Designing a nanobody against a Microbacterium PqqD family protein

The target is a PqqD family protein from Microbacterium.

Target sequence: MSSRYAIAPEVAWVDGTDGGRAQSIAYIARLDTAQLFELKDAAWLIWVLLDEGIDTADALRTEVDTLDAVVDFGPDGIEGFLSALEQTGLLVAA

Starting nanobody, numbered sequentially along the chain: QVQLVESGGGLVQAGGSLRLSCAASGSISSGGSMGWYRQAPGKQRELVAAIISGLIIVYADSVKGRFTLSRDNAKNTVYLQMNSLKPEDTAVYYCNVDDGEEYWGQGTQVTVSS

Structure prediction before any mutation:
Amino acid sequence: MSSRYAIAPEVAWVDGTDGGRAQSIAYIARLDTAQLFELKDAAWLIWVLLDEGIDTADALRTEVDTLDAVVDFGPDGIEGFLSALEQTGLLVAA
Amino acid sequence: QVQLVESGGGLVQAGGSLRLSCAASGSISSGGSMGWYRQAPGKQRELVAAIISGLIIVYADSVKGRFTLSRDNAKNTVYLQMNSLKPEDTAVYYCNVDDGEEYWGQGTQVTVSS
Repeated sequence: MSSRYAIAPEVAWVDGTDGGRAQSIAYIARLDTAQLFELKDAAWLIWVLLDEGIDTADALRTEVDTLDAVVDFGPDGIEGFLSALEQTGLLVAA
Repeated sequence: QVQLVESGGGLVQAGGSLRLSCAASGSISSGGSMGWYRQAPGKQRELVAAIISGLIIVYADSVKGRFTLSRDNAKNTVYLQMNSLKPEDTAVYYCNVDDGEEYWGQGTQVTVSS
């Protein structure tokens, strides 16, 4: 059973690609704690896909495979990355 | 075992810059975190900046836009570029690594004079 995730309701973020520069960086704030986060490259891509509603590790993996790109999320894979985002309060279980 | 060596602290006037570095000796697992905490006299140690799982960079609100964390994976080294320094940034800065076991540097003093 794949976990489903949603971006936490107290999170605001800006896509670095929106400012006219090709920077694959998500600038994220937790409004409840004032903590600030940056996600780059592969982490940015996963975040954008989550914002578009692709919300399980399996669905995200499928989307990344469609891009035909080698993406390294470390030894625990996309699942570990999503868990880390949940532990920081950026994602919640849906 | 991991040993951490901090450098780059010192005395600087307000508005100035310093660059801290922390070199880790030994193996660090890829799922861990590296970063910087600071402690001013009479205060609790607080997070300044960290990179988590090599992918998630977090900053305290008080240093937003002024401090930049970066990592050189080839050297197992993290850097904290501190710009626009304020007297309130005066503290002992500690490197921290957590890769299932927690490691701390000896600390490096940063003093910002007005």

All structures and binding changes described here are computed predictions, not experimental observations.

The binder's Ile56, in CDR2, rests against the target's Phe37 and Leu39 on a strand and Phe81, Ala84 and Leu85 on a helix. Does I56Y reduce the binder's affinity for the target? Yes, predicted affinity falls sharply. The mutant has no reliable modelled binding position, so its contacts are unknown. A rigid ring with a polar hydroxyl probably fits poorly into this hydrophobic pocket.

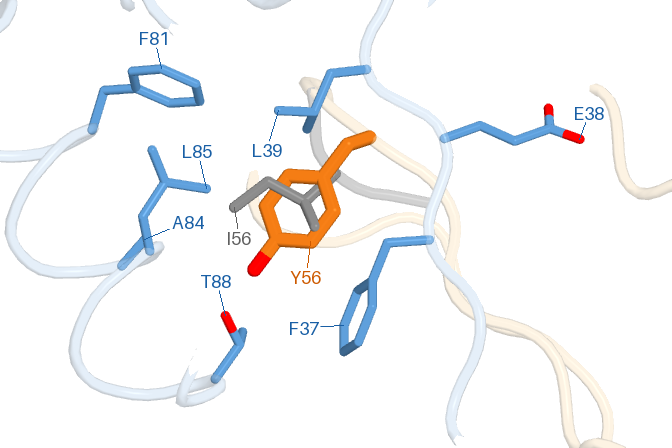
I56Y laid onto the earlier design's pose near target Phe37, Leu39, Phe81 and Leu85, with the old side chain gray, the new one orange and target residues blue. Dashes in these pictures mark polar contacts in a single prediction; the text goes by what most predictions agree on, which may be fewer bonds.

Say what I56W, in the same pocket between strand and helix, does to the interaction with the target. It loosens the predicted interaction greatly, and again the complex cannot be modelled with confidence. Tryptophan is largely hydrophobic, but its double ring is likely too big for the space isoleucine fills.

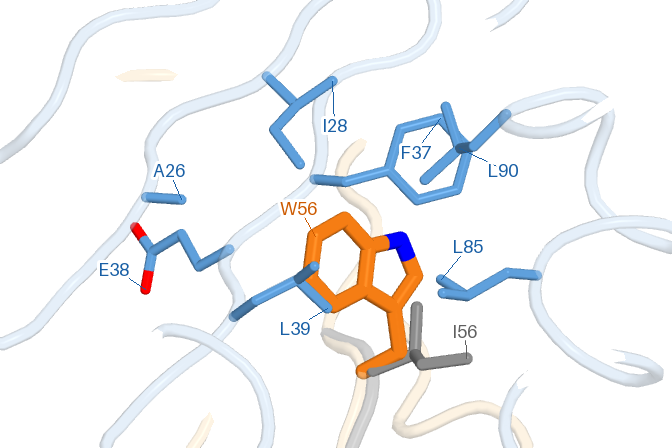
I56W laid onto the earlier design's pose near target Phe37, Leu39, Leu85 and Leu90.

I56M offers a flexible, unbranched side chain to the nonpolar residues around Ile56. Does this mutant enhance binding? No, it is predicted to bind far less well, with no dependable placement on the target. Methionine is close to isoleucine in volume and hydrophobicity, which suggests that the pocket also selects for shape.

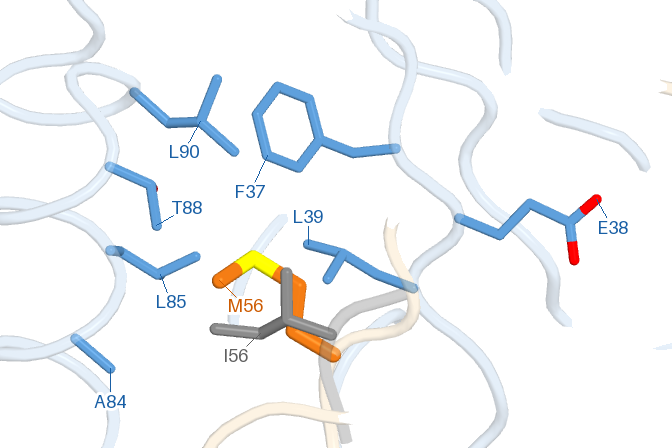
I56M with target Phe37, Leu39, Ala84 and Leu85.

I56V keeps the branching of Ile56 but removes a methyl group from the same pocket. Does it compromise binding relative to the best design so far, still the starting nanobody? Yes, severely in the prediction, and the mutant's position is uncertain. Valine may leave a gap. With larger, smaller and differently shaped replacements all failing, the likeliest reading is a close fit to isoleucine.

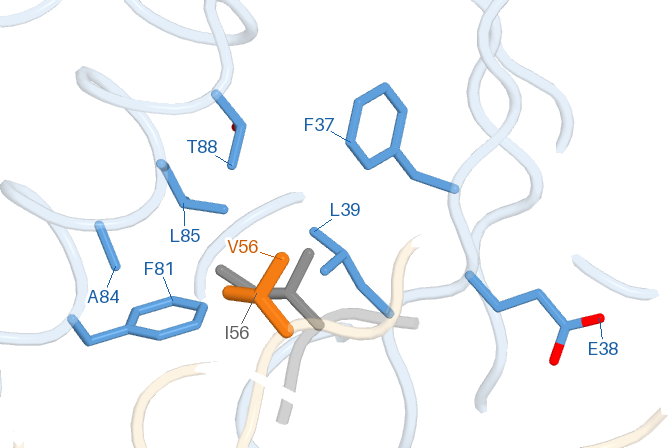
I56V with target Phe37, Leu39, Phe81 and Leu85.

The binder's Val58, also in CDR2, lies against the target's Phe37. Does V58T reduce affinity? No, predicted affinity seems steady, and valine is kept. Threonine, nearly the same shape, preserves the Phe37 contact and adds a hydrogen bond to the backbone of target Leu36. That bond may only repay the cost of taking a hydroxyl out of water.

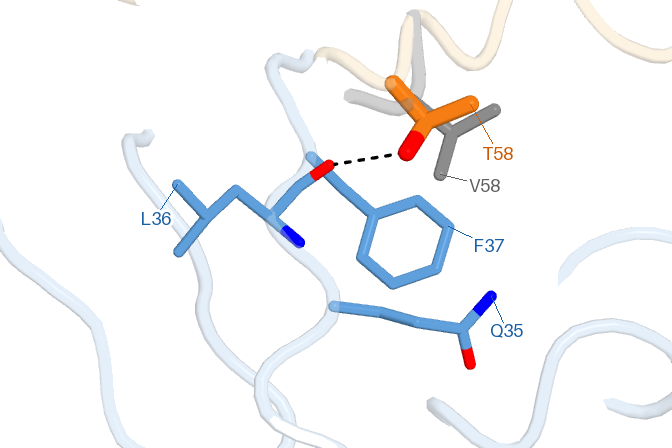
V58T with target Gln35, Leu36 and Phe37.

The binder's Tyr59, in CDR2, forms a backbone-to-backbone hydrogen bond with target Leu36 and leans on target Glu38. Say what Y59F does to the interaction. It tightens the predicted interaction, and this mutant becomes the best design so far. Phe59 keeps both the hydrogen bond and the Glu38 contact, so the contacts do not explain the gain. Perhaps the ring does the useful packing, while the hydroxyl costs something to bury.

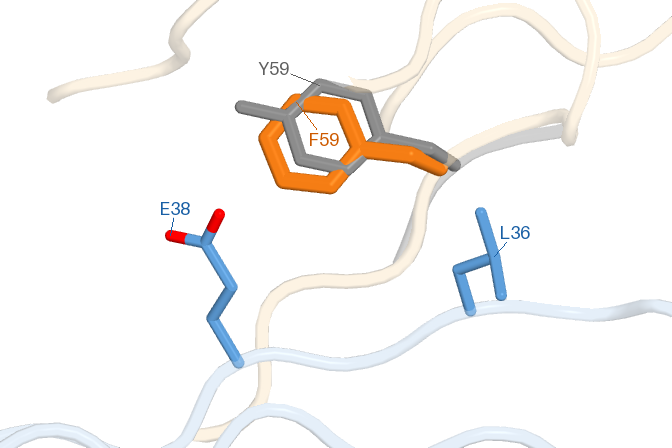
Y59F with target Leu36 and Glu38.

The binder's Ile52, in CDR2, only grazes Thr88 on the target's helix. Does adding I52Y to the Y59F design enhance binding? No, predicted binding is greatly reduced, and no trustworthy complex emerges. So faint a contact hardly accounts for the loss. The ring may crowd the helix or disturb the shape of CDR2 itself.

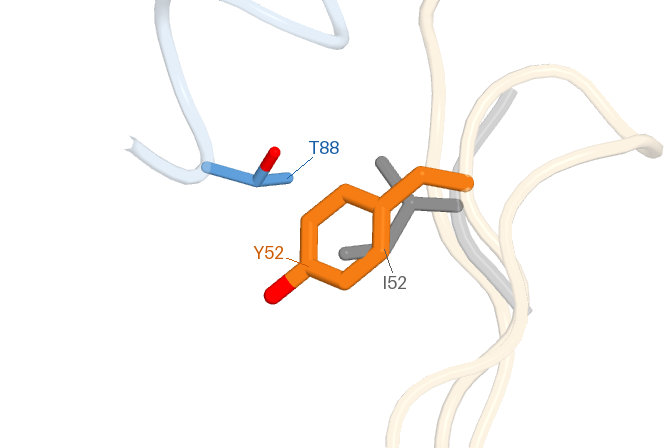
I52Y with target Thr88.

With Phe59 in place, Ile56 still sits among target Phe37, Leu39, Phe81, Ala84 and Leu85. Does I56Y on this background compromise binding relative to the best design so far? Yes, the predicted loss is again large, with no settled binding position. The replacement at 59 apparently does nothing to make room for tyrosine in the pocket.

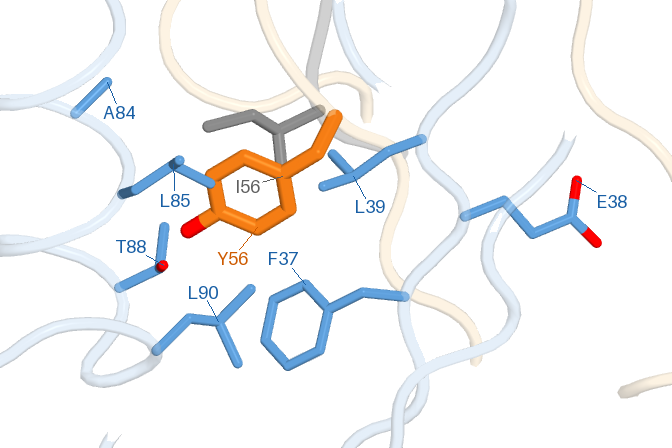
I56Y laid onto the earlier design's pose near target Phe37, Leu39, Leu85 and Leu90.

V58F puts an aromatic ring where the binder's Val58 meets target Phe37. Does it reduce affinity? Yes, predicted affinity drops steeply. Phe58 keeps the Phe37 contact and reaches target Gln35, and the binder's Ile57 now touches target Lys40. The added contacts do not explain a loss, but the bulky ring may shift the way CDR2 lies along the target's strand.

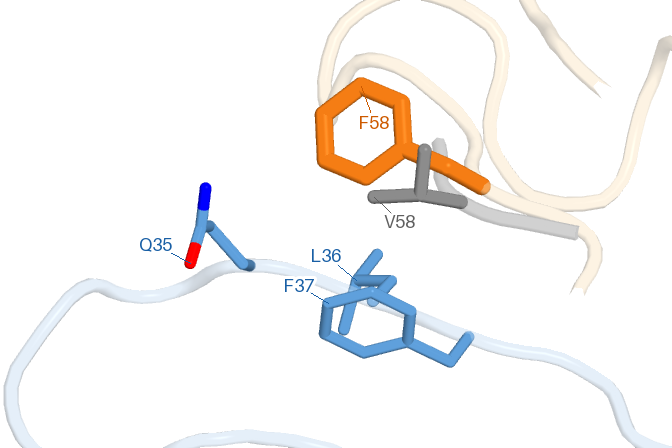
V58F with target Gln35, Leu36 and Phe37.

Say what V58Y, again replacing the valine that touches target Phe37, does to the interaction. It loosens the predicted interaction, plainly though not drastically. Tyr58 contacts target Gln35 and Phe37, while the binder's Ile57 gains packing against target Glu38 and Lys40. Both rings add contacts yet fare worse than valine, whereas threonine holds level, so this position seems to prefer a small branched side chain.

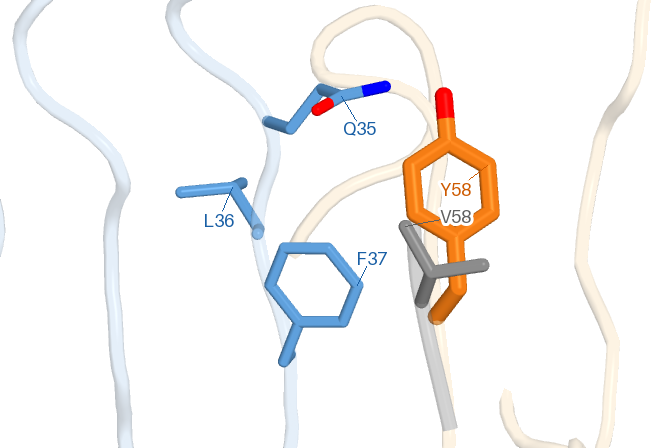
V58Y with target Gln35, Leu36 and Phe37.

I52F places a ring with no hydroxyl where the binder's Ile52 brushes target Thr88. Does this mutant enhance binding? No, it is expected to bind much more weakly, and the model cannot place it reliably. Since phenylalanine and tyrosine both fail here, the ring's bulk or shape is a likelier cause than polarity.

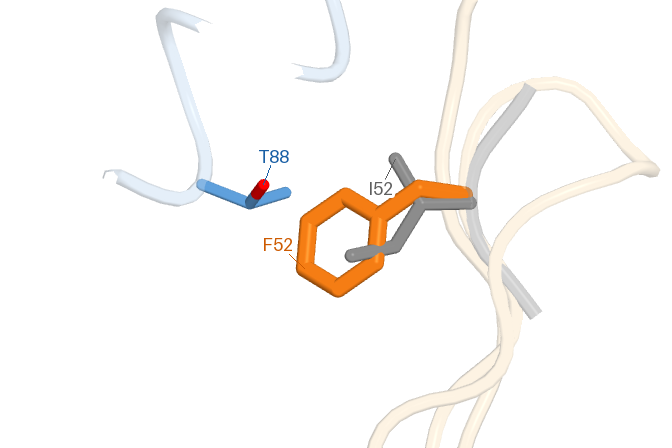
I52F with target Thr88.

The binder's Phe59 bonds through its backbone to target Leu36 and rests its ring on target Glu38. Does F59E compromise binding relative to the best design so far? Yes, predicted binding is weaker. The backbone bond survives, but Glu59 brings a negative charge close to that of Glu38. Repulsion in place of ring packing is a plausible cause.

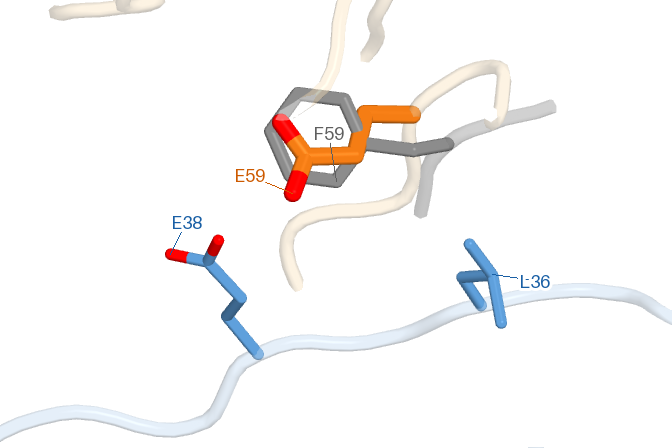
F59E with target Leu36 and Glu38.

The binder's Ile57, in CDR2, engages the target through a backbone-to-backbone hydrogen bond with Glu38. Does I57F reduce affinity? No, predicted affinity increases, and I57F/Y59F becomes the best design so far. Phe57 keeps the hydrogen bond and shows no clear new contact in this model, leaving the gain unexplained. Its ring may help cover the nonpolar stems of target Glu38 and Lys40 nearby.

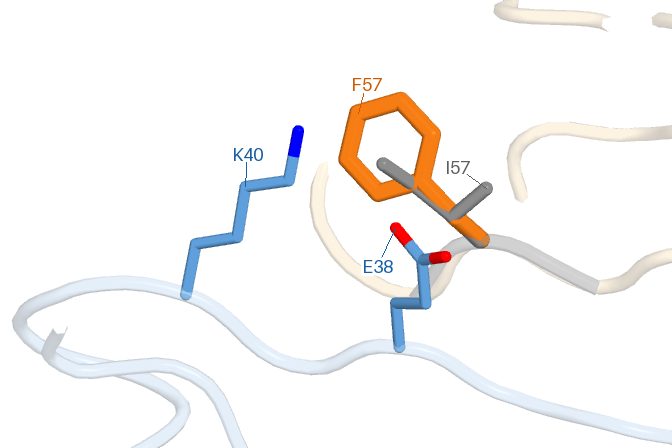
I57F with target Glu38 and Lys40.

The binder's Leu55, in CDR2, nestles against target Phe73, in a loop, and Phe81, on the helix. Say what L55F does to the interaction. It strengthens the predicted interaction, so L55F joins I57F/Y59F in the best design so far. Phe55 has the same partners, and its broad, flat ring probably meets their aromatic surfaces better than leucine does. In this design the binder's Phe57 also packs against target Glu38 and Lys40.

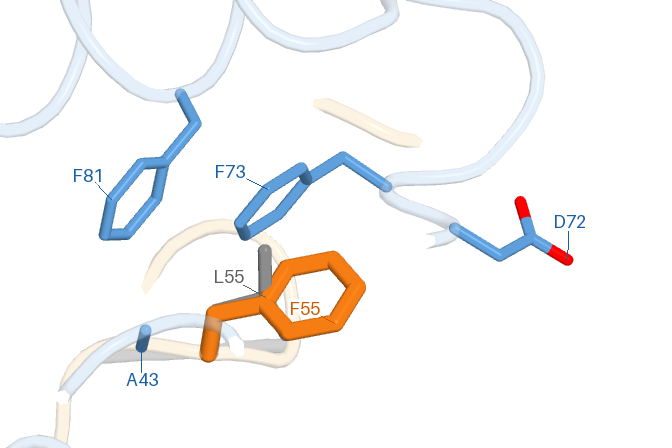
L55F with target Ala43, Asp72, Phe73 and Phe81.

F59T puts a short, uncharged polar side chain in place of the binder's Phe59, which contacts target Leu36 and Glu38. Does this mutant enhance binding? No, predicted binding is far weaker. Thr59 retains the backbone bond to Leu36 but no longer packs on Glu38, and the binder's Phe57 loses its packing on Glu38 and Lys40. The ring at 59 may therefore help seat its neighbour too. The loss comes without any added charge, suggesting that the missing ring also mattered in F59E.

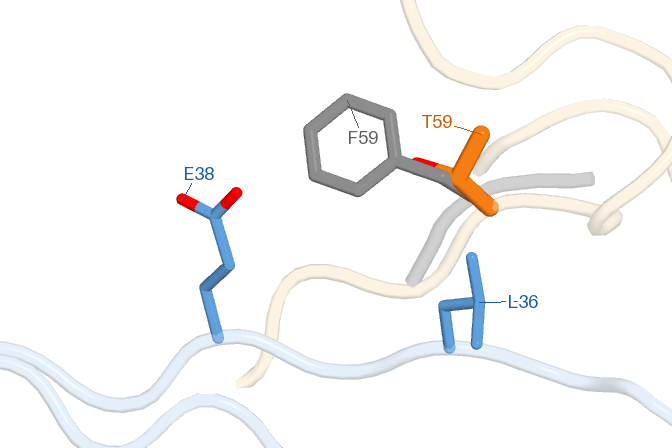
F59T with target Leu36 and Glu38.

The binder's Phe57 now lies across target Glu38 and Lys40, in addition to its backbone bond with Glu38. Does F57A compromise binding relative to the best design so far? Yes, the prediction is plainly worse, and phenylalanine stays. Ala57 keeps the backbone bond but loses the side-chain packing. This supports the idea that the ring contributes by covering the stems of those charged residues.

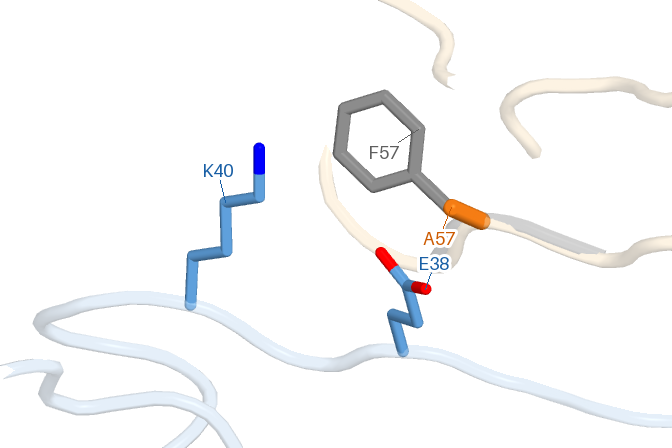
F57A with target Glu38 and Lys40.

The best design overall is L55F/I57F/Y59F, which has a confidently modelled interface and is predicted to bind far better than the starting nanobody.

Final sequence: QVQLVESGGGLVQAGGSLRLSCAASGSISSGGSMGWYRQAPGKQRELVAAIISGFIFVFADSVKGRFTLSRDNAKNTVYLQMNSLKPEDTAVYYCNVDDGEEYWGQGTQVTVSS

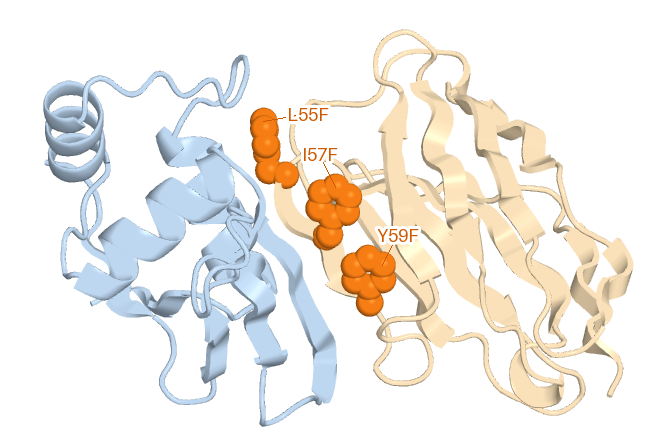
The final complex, with the target pale blue, the binder pale orange and the side chains that differ from the start as orange spheres.

The predictions favor a binder whose CDR2 runs along the target's strand, with backbone hydrogen bonds from position 57 to Glu38 and from position 59 to Leu36. Position 56 needs isoleucine, which in the final model fills the pocket formed by target Phe37, Leu39, Phe81, Ala84, Leu85 and Thr88. Phenylalanine is the preferred residue among those tried at 55, against target Phe73 and Phe81, at 57, over Glu38 and Lys40, and at 59, beside Glu38. Position 58 suits a small branched residue, valine or threonine, against Phe37. At the edges, the binder's Ser30 in CDR1 touches target Pro75 and hydrogen bonds to Asp76, and its framework Lys64 rests on Leu36, though neither position was varied.

The predictions argue against even conservative replacements at 56, rings at 52 or 58, a short side chain at 57 or 59, and a negative charge next to the target's Glu38. They favor aromatic rings only where there seems to be room for them, with the pocket fit and the backbone pairing left intact.